# A Nanobody on a Cupin Domain: An Interface Read Residue by Residue

The surface that this binder covers combines a short stretch of β-strand with the loops around it. It offers a greasy patch, a pair of arginines and a few acidic side chains, so shape, charge and hydrogen bonding all matter. The target is a cupin domain from Enterobacterales, a member of a large family built on a small β-barrel. The binder is a nanobody, a single antibody domain that reaches its target mainly through three variable loops, CDR1 to CDR3.

Target sequence: MLSSAPADSRRDIYTVVAQPGRDRISEPHMHGVSEHIIIMSGRALVGPLDNPVELQVGDYIHYPGDEPHIMRALEPNTMAVMVIDKQN

Starting binder sequence: QVQLVESGGGLVQTGDSLRLSCAASGRTFSIDVMGWFRQAPGKERELVAAIMWASGWAYYADFAKGRFTISRDNAKNMLYLRMSSLKPEDTAVYYCAASLPSYIDTSGEDWNYWGQGTQVTVSS

Folding the sequences together gives this model.
């Protein structure tokens, strides 16, 4: 009946609010980590630092977290949900 | 509850090198990112370089790549910036900063602690 001794949380979920002119740059995560971003309001450039993609409300991106990455808001008070998925 | 004290600024000539230091004290165990910002008169504060405290991964502004090196000594709670090939446009007040969140905010708005700054003046 013990079910979850090996079941660490493998998934962290965040809300992020971003503003134009305030880029958020993150180091590469460990291998096997991926990030998922869903835009809830506004617009942003999101993804690998060298090749981010523009997203708007309802858009989703998934990328491996093993490269440096950026979030750059294109509108004030851009909000996103970020999921960091860690594979053991 | 974190105090940051910069040192190493001064007057130098174009082409010179200079090393800035920042001593961190107080409740430093929660700091995830440290970095250097600069502000020239009449200009906005700008990120120079940042380093993730645990991993040592570093990010540099474009103007700093190839000329500046950020480093840290976790055991001594020291942050460093080695600046080489200095130019008059590098003249500014340089600030040590520390951030509790584990991302680099290029604007400085999300950084929690700041030093008082050290002047670097590069003459032609």
């Amino acid at each position: 009946m013990l079910s979850s001794a090996p079941a660490d949380s493998r998934r962290d979920i965040y809300t992020v609010v971003a503003q134009p002119g305030r880029d958020r740059i993150s180091e590469p995560h460990m291998h096997g980590v991926s990030e998922h971003i869903i835009i809830m309001s506004g617009r942003a450039l999101v993804g690998p630092l060298d090749n981010p993609v523009e997203l708007q409300v309802g858009d989703y991106i998934h990328y491996p977290g093993d490269e440096p990455h950026i979030m750059r808001a294109l509108e004030p008070n851009t909000m996103a949900v970020m999921v960091i998925d860690k594979q053991n | 509850q974190v105090q940051l004290v910069e040192s190493g600024g001064g007057l130098v000539q174009t082409g010179d090198s200079l090393r800035l230091s920042c001593a961190a004290s107080g409740r430093t165990f929660s700091i995830d990112v440290m970095g250097w910002f600069r502000q020239a008169p009449g200009k906005e504060r700008e990120l120079v370089a940042a380093i993730m405290w645990a991993s040592g991964w570093a990010y540099y502004a474009d103007f700093a790549k190839g000329r500046f090196t950020i480093s840290r000594d976790n055991a001594k709670n020291m942050l460093y910036l080695r600046m080489s090939s200095l130019k008059p446009e590098d003249t500014a007040v340089y600030y040590c900063a520390a951030s509790l969140p584990s991302y680099i905010d290029t604007s400085g708005e999300d950084w929690n602690y700041w030093g008082q700054g050290t002047q670097v003046t590069v003459s032609s």

Numbering runs sequentially along each chain. Every structure and every binding outcome here is computed from modelled interfaces, not measured, and whether any of these designs really binds is unknown.

On the target, Arg24, Ile25 and Ser26 lie in strands, while Arg22, Asp23, Glu27, Pro28, Leu49 and Pro68 lie in loops. In the starting model, the binder's CDR2 covers Ile25, Glu27 and their neighbours, and its CDR3 runs along Arg22 to Ile25. The starting design is the first current lead. Each mutant is compared with the lead of its moment and replaces it only if predicted to be better.

## 1. p.Ile104Lys

Binder Ile104, in CDR3, packs on target Ile25 and pairs with it through a backbone-to-backbone hydrogen bond. The replacement is a long, charged lysine.

The way I see it, p.Ile104Lys is a predicted loss for binding, and the current lead stays. The model gives no trustworthy placement for Lys104. A likely reason is that a charged side chain suits the greasy Ile25 poorly.

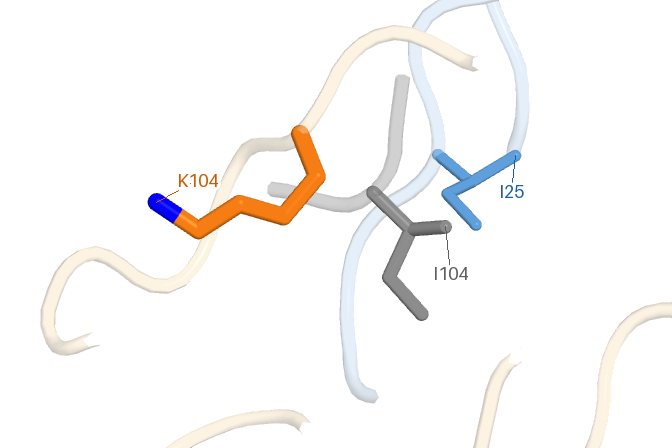
Close-up of p.Ile104Lys, with the old side chain in gray, the new one in orange and target residue Ile25 in blue. In every panel, a dashed line is a polar contact in that particular model; only those that persist from model to model count as bonds in the text.

## 2. p.Ile104Pro

The same binder residue, with the same two contacts to target Ile25, is exchanged for proline.

p.Ile104Pro was evaluated for its effect on binding to the target, and the predicted call is unfavorable. The current lead is kept. The contacts of Pro104 cannot be read with confidence. Proline lacks the backbone N–H of other residues, which may disturb the backbone pairing here.

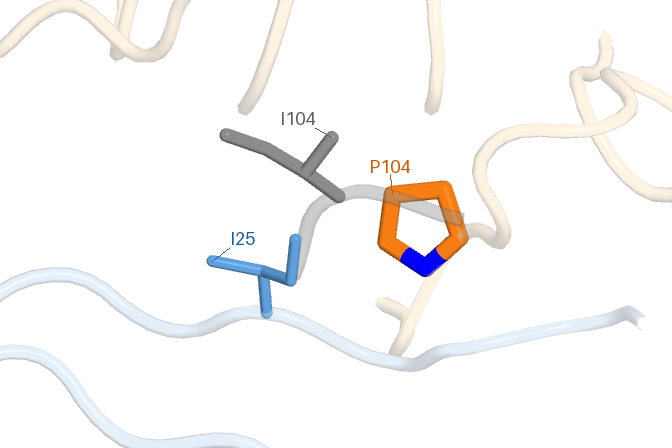
Close-up of p.Ile104Pro near target residue Ile25, with the mutant laid onto the earlier design's pose.

## 3. p.Ser55Val/p.Tyr103Trp/p.Thr106Val

Three binder residues change together. Ser55, in CDR2, hydrogen-bonds to target Glu27. Tyr103, in CDR3, packs on Arg24. Thr106, also in CDR3, packs on Asp23, pairs with it backbone to backbone, and uses its side chain to hydrogen-bond to the Asp23 backbone.

With p.Ser55Val/p.Tyr103Trp/p.Thr106Val in place, predicted binding falls, and the current lead stands. None of the new side chains is placed reliably. Valine cannot hydrogen-bond through its side chain, so both valines may contribute, but the mutant does not separate the three effects.

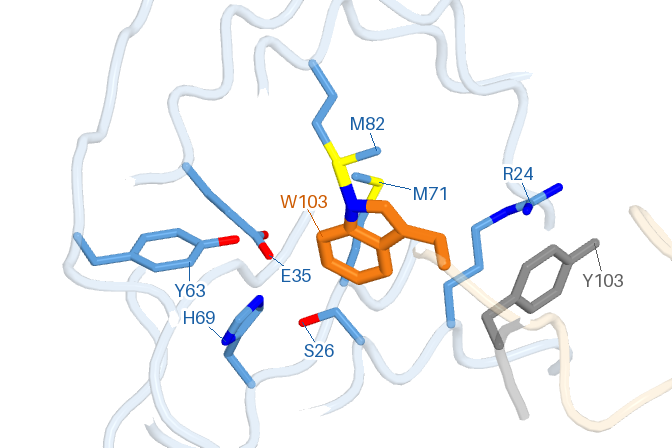
Close-up of p.Tyr103Trp, with target residues including Arg24, Ser26, Glu35 and Tyr63 drawn.

## 4. p.Ser55Arg

Binder Ser55 hydrogen-bonds to target Glu27. Here it gives way to a much longer, positively charged arginine.

Introduced into the binder, p.Ser55Arg gives a predicted affinity that is conserved, so the current lead remains. Arg55 packs on Glu27, forms a salt bridge with it and hydrogen-bonds to the backbone of Pro28, while binder Trp57 loses its packing on Ser26. The opposite charges suit each other, but that gain is perhaps offset by what is lost nearby.

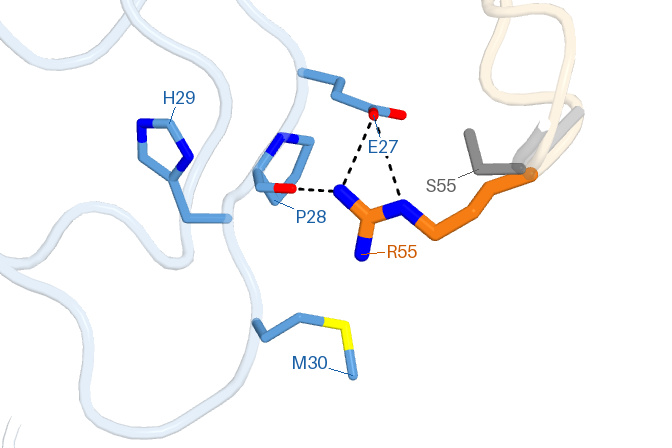
Close-up of p.Ser55Arg, with target residues Glu27, Pro28, His29 and Met30 drawn.

## 5. p.Trp57Tyr/p.Asp105Ser/p.Asp110Glu

Binder Trp57, in CDR2, packs across target Ile25, Ser26, Glu27, Pro28 and Pro68. Asp105 and Asp110, both in CDR3, each form a salt bridge with Arg22.

For p.Trp57Tyr/p.Asp105Ser/p.Asp110Glu, the predicted affinity flag reads flat, and the current lead is unchanged. Tyr57 keeps Glu27, Pro28 and Pro68 but not Ile25 or Ser26. Ser105 only grazes Asp23, Glu110 pairs with Arg24 instead of Arg22, and binder Glu109 no longer packs on Arg22. Keeping an aromatic ring at 57 and an acid at 110 may limit the damage, though the separate effects stay hidden.

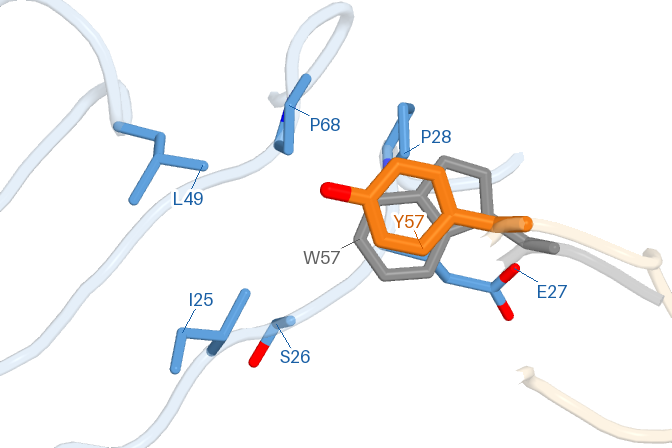
Close-up of p.Trp57Tyr, with target residues Ile25, Ser26, Glu27, Pro28, Leu49 and Pro68 drawn.

## 6. p.Ser55Pro

Binder Ser55, with its hydrogen bond to target Glu27, is exchanged for proline.

As I see it, p.Ser55Pro is a predicted loss for binding, and the current lead holds its place. The model does not settle on a dependable position for Pro55. Proline's side chain cannot form a hydrogen bond, so the link to Glu27 is probably lost.

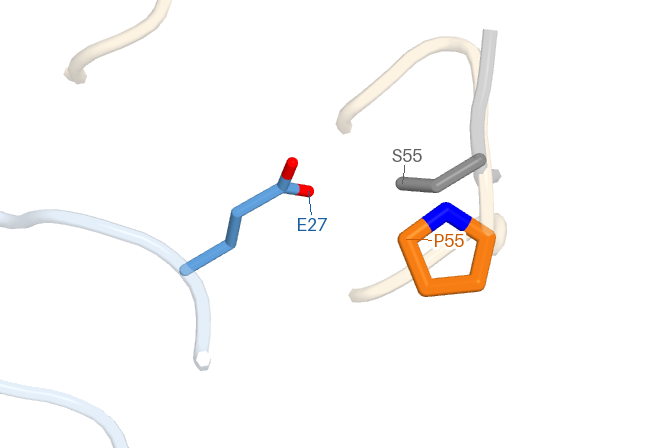
Close-up of p.Ser55Pro, with target residue Glu27 drawn.

## 7. p.Trp57Arg/p.Tyr59Glu/p.Ser107Gln

Binder Trp57 has the broad packing surface already described. Tyr59, also in CDR2, packs on target Ile25 and Leu49, and Ser107, in CDR3, packs on Arg22.

Evaluated for its effect on binding, p.Trp57Arg/p.Tyr59Glu/p.Ser107Gln receives an unfavorable predicted call, leaving the current lead as it was. No new contact at the three positions can be trusted. Two aromatic rings give way to charged side chains beside a partly greasy surface, a plausible cause, but the shares cannot be divided.

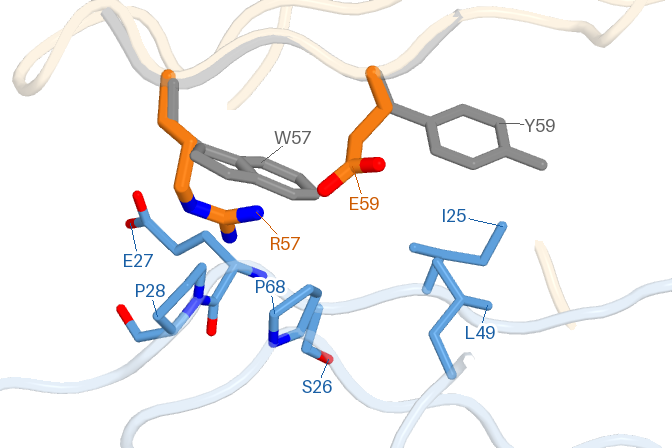
Close-up of p.Trp57Arg and p.Tyr59Glu, laid onto the earlier design's pose, with target residues including Ile25, Glu27, Leu49 and Pro68 drawn.

## 8. p.Asp105Ser

Binder Asp105 forms a salt bridge with target Arg22. The replacement, serine, is small and uncharged.

With p.Asp105Ser in place, predicted binding rises, and this mutant becomes the current lead. Ser105 makes only slight contact with Asp23, and binder Glu109 loses its packing on Arg22. The contacts alone do not explain a gain. Since Asp110 still pairs with Arg22, the charge at 105 may simply be dispensable.

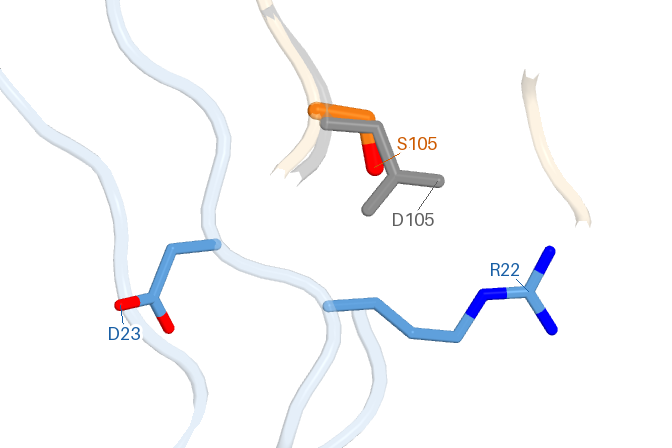
Close-up of p.Asp105Ser, with target residues Arg22 and Asp23 drawn.

## 9. p.Ser107Gly

Binder Ser107 packs on target Arg22. Glycine removes its side chain altogether.

Introduced into the binder, p.Ser107Gly gives a predicted affinity that is improved, and the mutant is carried forward as the current lead. Gly107 lies only lightly against Gly21 and Arg22, while binder Glu109 packs on Arg22 again. The smaller residue may leave more room for that neighbour.

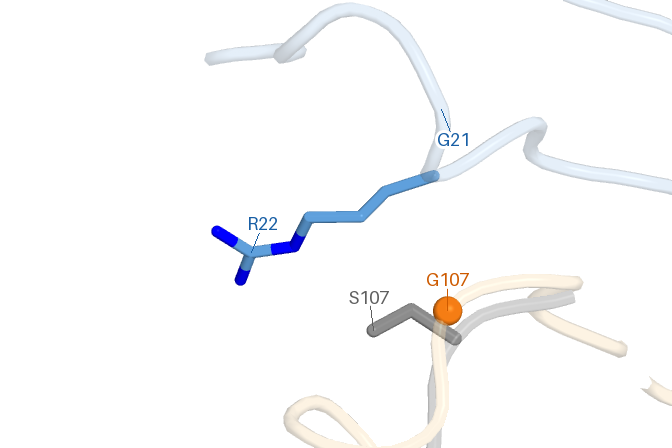
Close-up of p.Ser107Gly, with target residues Gly21 and Arg22 drawn.

## 10. p.Ala54Ser

Binder Ala54, in CDR2, has no lasting contact with the target. Serine adds a single hydroxyl group.

The predicted affinity flag for p.Ala54Ser is flat, and the current lead stays. Ser54 gains no steady contact either, which fits a small change away from the interface.

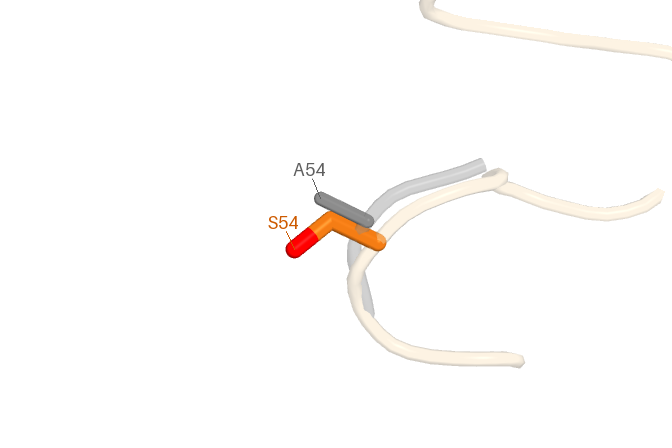
Close-up of p.Ala54Ser, where no target residue is close enough to be drawn.

## 11. p.Tyr59Ile/p.Tyr103His/p.Thr106Val

Binder Tyr59 packs on target Ile25 and Leu49, and Tyr103 packs on Arg24. Thr106 keeps its packing and backbone pairing with Asp23, and in the current lead its side chain hydrogen-bonds to the backbones of both Gly21 and Asp23.

To my eye, p.Tyr59Ile/p.Tyr103His/p.Thr106Val is a large predicted loss for binding, and the current lead is retained. The modelled contacts of all three newcomers are too uncertain to interpret. Valine cannot replace threonine's side-chain hydrogen bonds, which may be part of the cause, but no single replacement can be blamed.

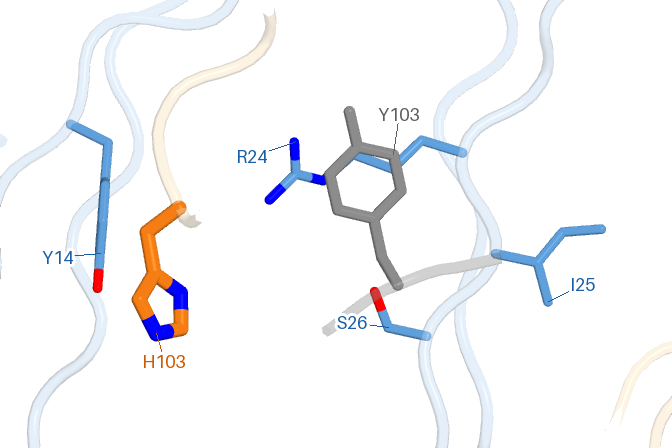
Close-up of p.Tyr103His, laid onto the earlier design's pose, with target residues Tyr14, Arg24, Ile25 and Ser26 drawn.

## 12. p.Met52Asn/p.Tyr59Phe/p.Asp110Gln

Binder Met52, in CDR2, packs on target Glu27. Tyr59 packs on Ile25 and Leu49, and Asp110 forms a salt bridge with Arg22.

The combination p.Met52Asn/p.Tyr59Phe/p.Asp110Gln was evaluated for its effect on binding, and the predicted call is strongly unfavorable. The current lead survives. Asn52 and Phe59 keep the packing of their predecessors, but Gln110 merely brushes Arg22. Uncharged glutamine cannot form a salt bridge, so position 110 is the likeliest weak point, although the mutant does not prove it.

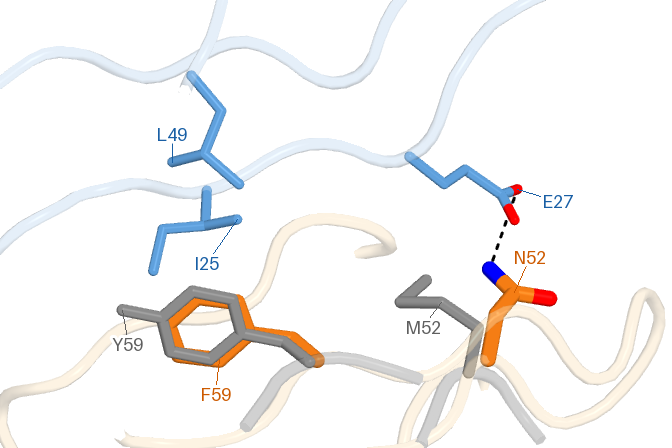
Close-up of p.Tyr59Phe and p.Met52Asn, with target residues Ile25, Glu27 and Leu49 drawn.

## 13. p.Trp57Arg

In the current lead, binder Trp57 packs on target Ile25, Glu27, Pro28 and Pro68. Arginine takes its place, this time alone.

With p.Trp57Arg in place, predicted binding falls sharply, and the current lead stays. Arg57 has no reliable modelled position. Arginine is long but charged and not aromatic, so it probably cannot replace the ring's broad packing.

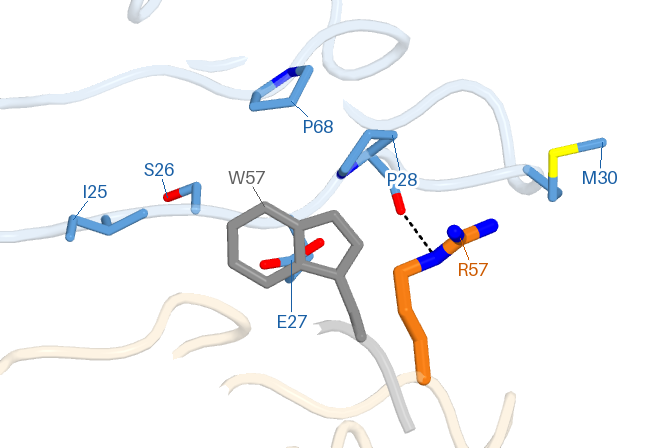
Close-up of p.Trp57Arg, with target residues including Ile25, Glu27, Pro28 and Pro68 drawn.

## 14. p.Tyr59Gly

Binder Tyr59 packs on target Ile25 and Leu49. Glycine leaves no side chain there.

Introduced into the binder, p.Tyr59Gly gives a predicted affinity that is severely compromised, so the current lead is kept. The region around Gly59 is not modelled with confidence. The simplest inference is that the aromatic packing is gone with nothing to fill its place.

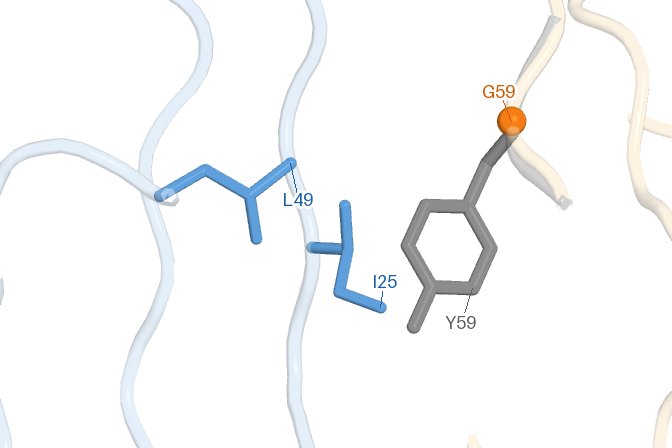
Close-up of p.Tyr59Gly, laid onto the earlier design's pose, with target residues Ile25 and Leu49 drawn.

## 15. p.Ile104Val/p.Ser105Gln/p.Asp110Trp

Binder Ile104 pairs backbone to backbone with target Ile25. Ser105 lightly touches Arg22 and Asp23, and Asp110 holds its salt bridge with Arg22.

The predicted affinity flag for p.Ile104Val/p.Ser105Gln/p.Asp110Trp points steeply down, and the current lead remains. Val104 keeps the backbone bond and packs on Ile25. Gln105 packs on Arg22 and hydrogen-bonds to the Asp23 backbone, and Trp57 regains Ser26. Against this, Trp110 hardly meets Arg22, and Thr106 loses its packing on Asp23 and its bond to Gly21. Losing the acid at 110 may weigh most, but the changes came together.

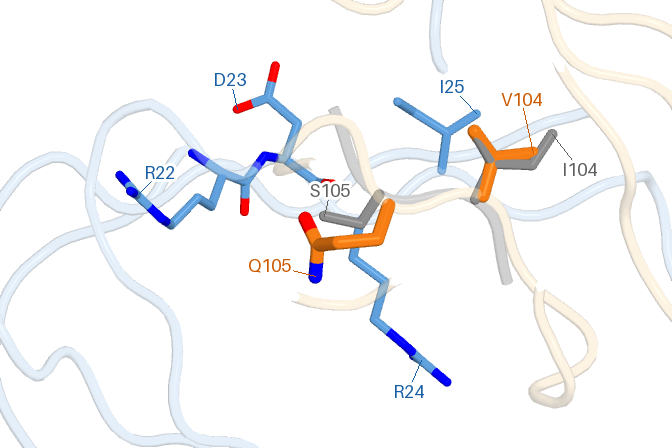
Close-up of p.Ile104Val and p.Ser105Gln, with target residues Arg22, Asp23, Arg24 and Ile25 drawn.

## 16. p.Ser30Thr/p.Asp32Lys/p.Pro101Leu

Binder Ser30 and Asp32 lie in CDR1 and Pro101 in CDR3. None has a steady contact with the target.

I read p.Ser30Thr/p.Asp32Lys/p.Pro101Leu as a predicted gain for binding, and it becomes the current lead. The new residues make no steady target contact either, so the contacts do not explain the result, nor can it be assigned to any one replacement.

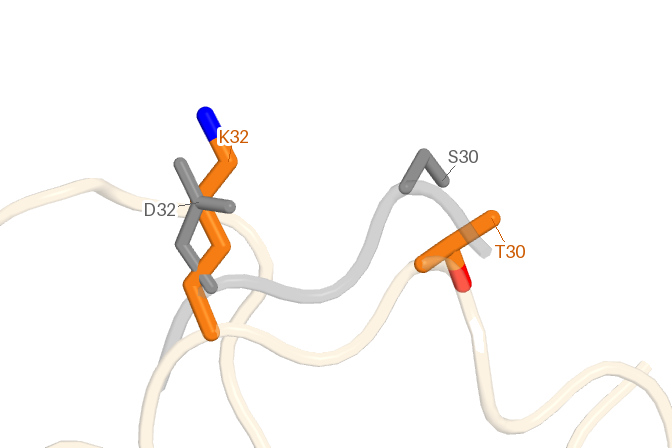
Close-up of p.Ser30Thr and p.Asp32Lys, where no target residue is close enough to be drawn.

## 17. p.Tyr103Arg

Binder Tyr103 packs on target Arg24. Arginine brings a positive charge to the same place.

p.Tyr103Arg was evaluated for its effect on binding to the target, and the prediction is unfavorable. The current lead stays. Arg103 still packs on Arg24, but two positive charges now sit close together, and their repulsion probably costs more than the packing returns.

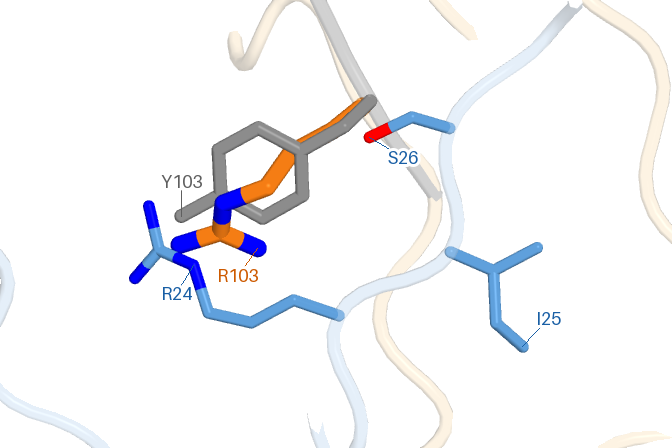
Close-up of p.Tyr103Arg, with target residues Arg24, Ile25 and Ser26 drawn.

## 18. p.Glu109Pro

In the current lead, binder Glu109 both packs on target Arg22 and forms a salt bridge with it. Proline is uncharged.

With p.Glu109Pro in place, predicted binding stays level, and the current lead is not replaced. Pro109 has only marginal contact with Arg22. Asp110 still pairs with that arginine, which may make the second acid expendable.

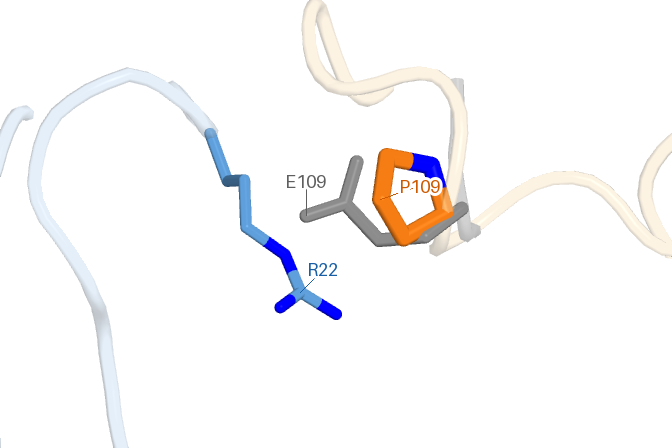
Close-up of p.Glu109Pro, with target residue Arg22 drawn.

## The final design

The overall best is the lead established by p.Ser30Thr/p.Asp32Lys/p.Pro101Leu, which also carries p.Asp105Ser and p.Ser107Gly. Its predicted binding is far better than that of the starting design, and its interface is modelled with confidence.

Final binder sequence: QVQLVESGGGLVQTGDSLRLSCAASGRTFTIKVMGWFRQAPGKERELVAAIMWASGWAYYADFAKGRFTISRDNAKNMLYLRMSSLKPEDTAVYYCAASLLSYISTGGEDWNYWGQGTQVTVSS

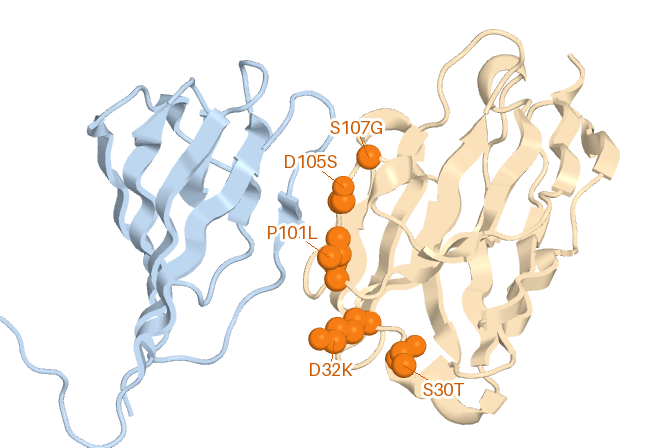
The whole final complex, with the target in pale blue, the binder in pale orange and the side chains that differ from the start shown as orange spheres.

## What this target wants from a binder

The predictions favor an aromatic, greasy CDR2 against target Ile25, Leu49, Pro28 and Pro68. At binder position 57, tryptophan is the best-supported choice: arginine alone is costly, while tyrosine appears only in a neutral combination. Position 59 needs a side chain that packs, since glycine alone is very costly. Phenylalanine keeps the contacts there, but its own effect is unresolved. Position 55 favors a side chain able to hydrogen-bond near Glu27. Serine and arginine are predicted to serve equally well, and proline is worse.

In CDR3, position 104 favors a greasy residue that keeps the backbone bond to Ile25; lysine and proline are both unfavorable. Position 103 is better with tyrosine than with arginine, which sets like charges together beside Arg24. Threonine at 106 offers hydrogen bonds that valine cannot, though valine was seen only in losing combinations.

Arg22 asks for an acid, and Asp110 is the likeliest to matter: the mutants that lose it fare much worse, always with other changes present. More acid is not clearly better, since serine is favored over aspartate at 105 and Glu109 can go without a predicted penalty. Glycine is favored at 107. Finally, the joint gain from positions 30, 32 and 101 is a reminder that residues without steady target contact can still shift a prediction, for reasons the contacts do not show.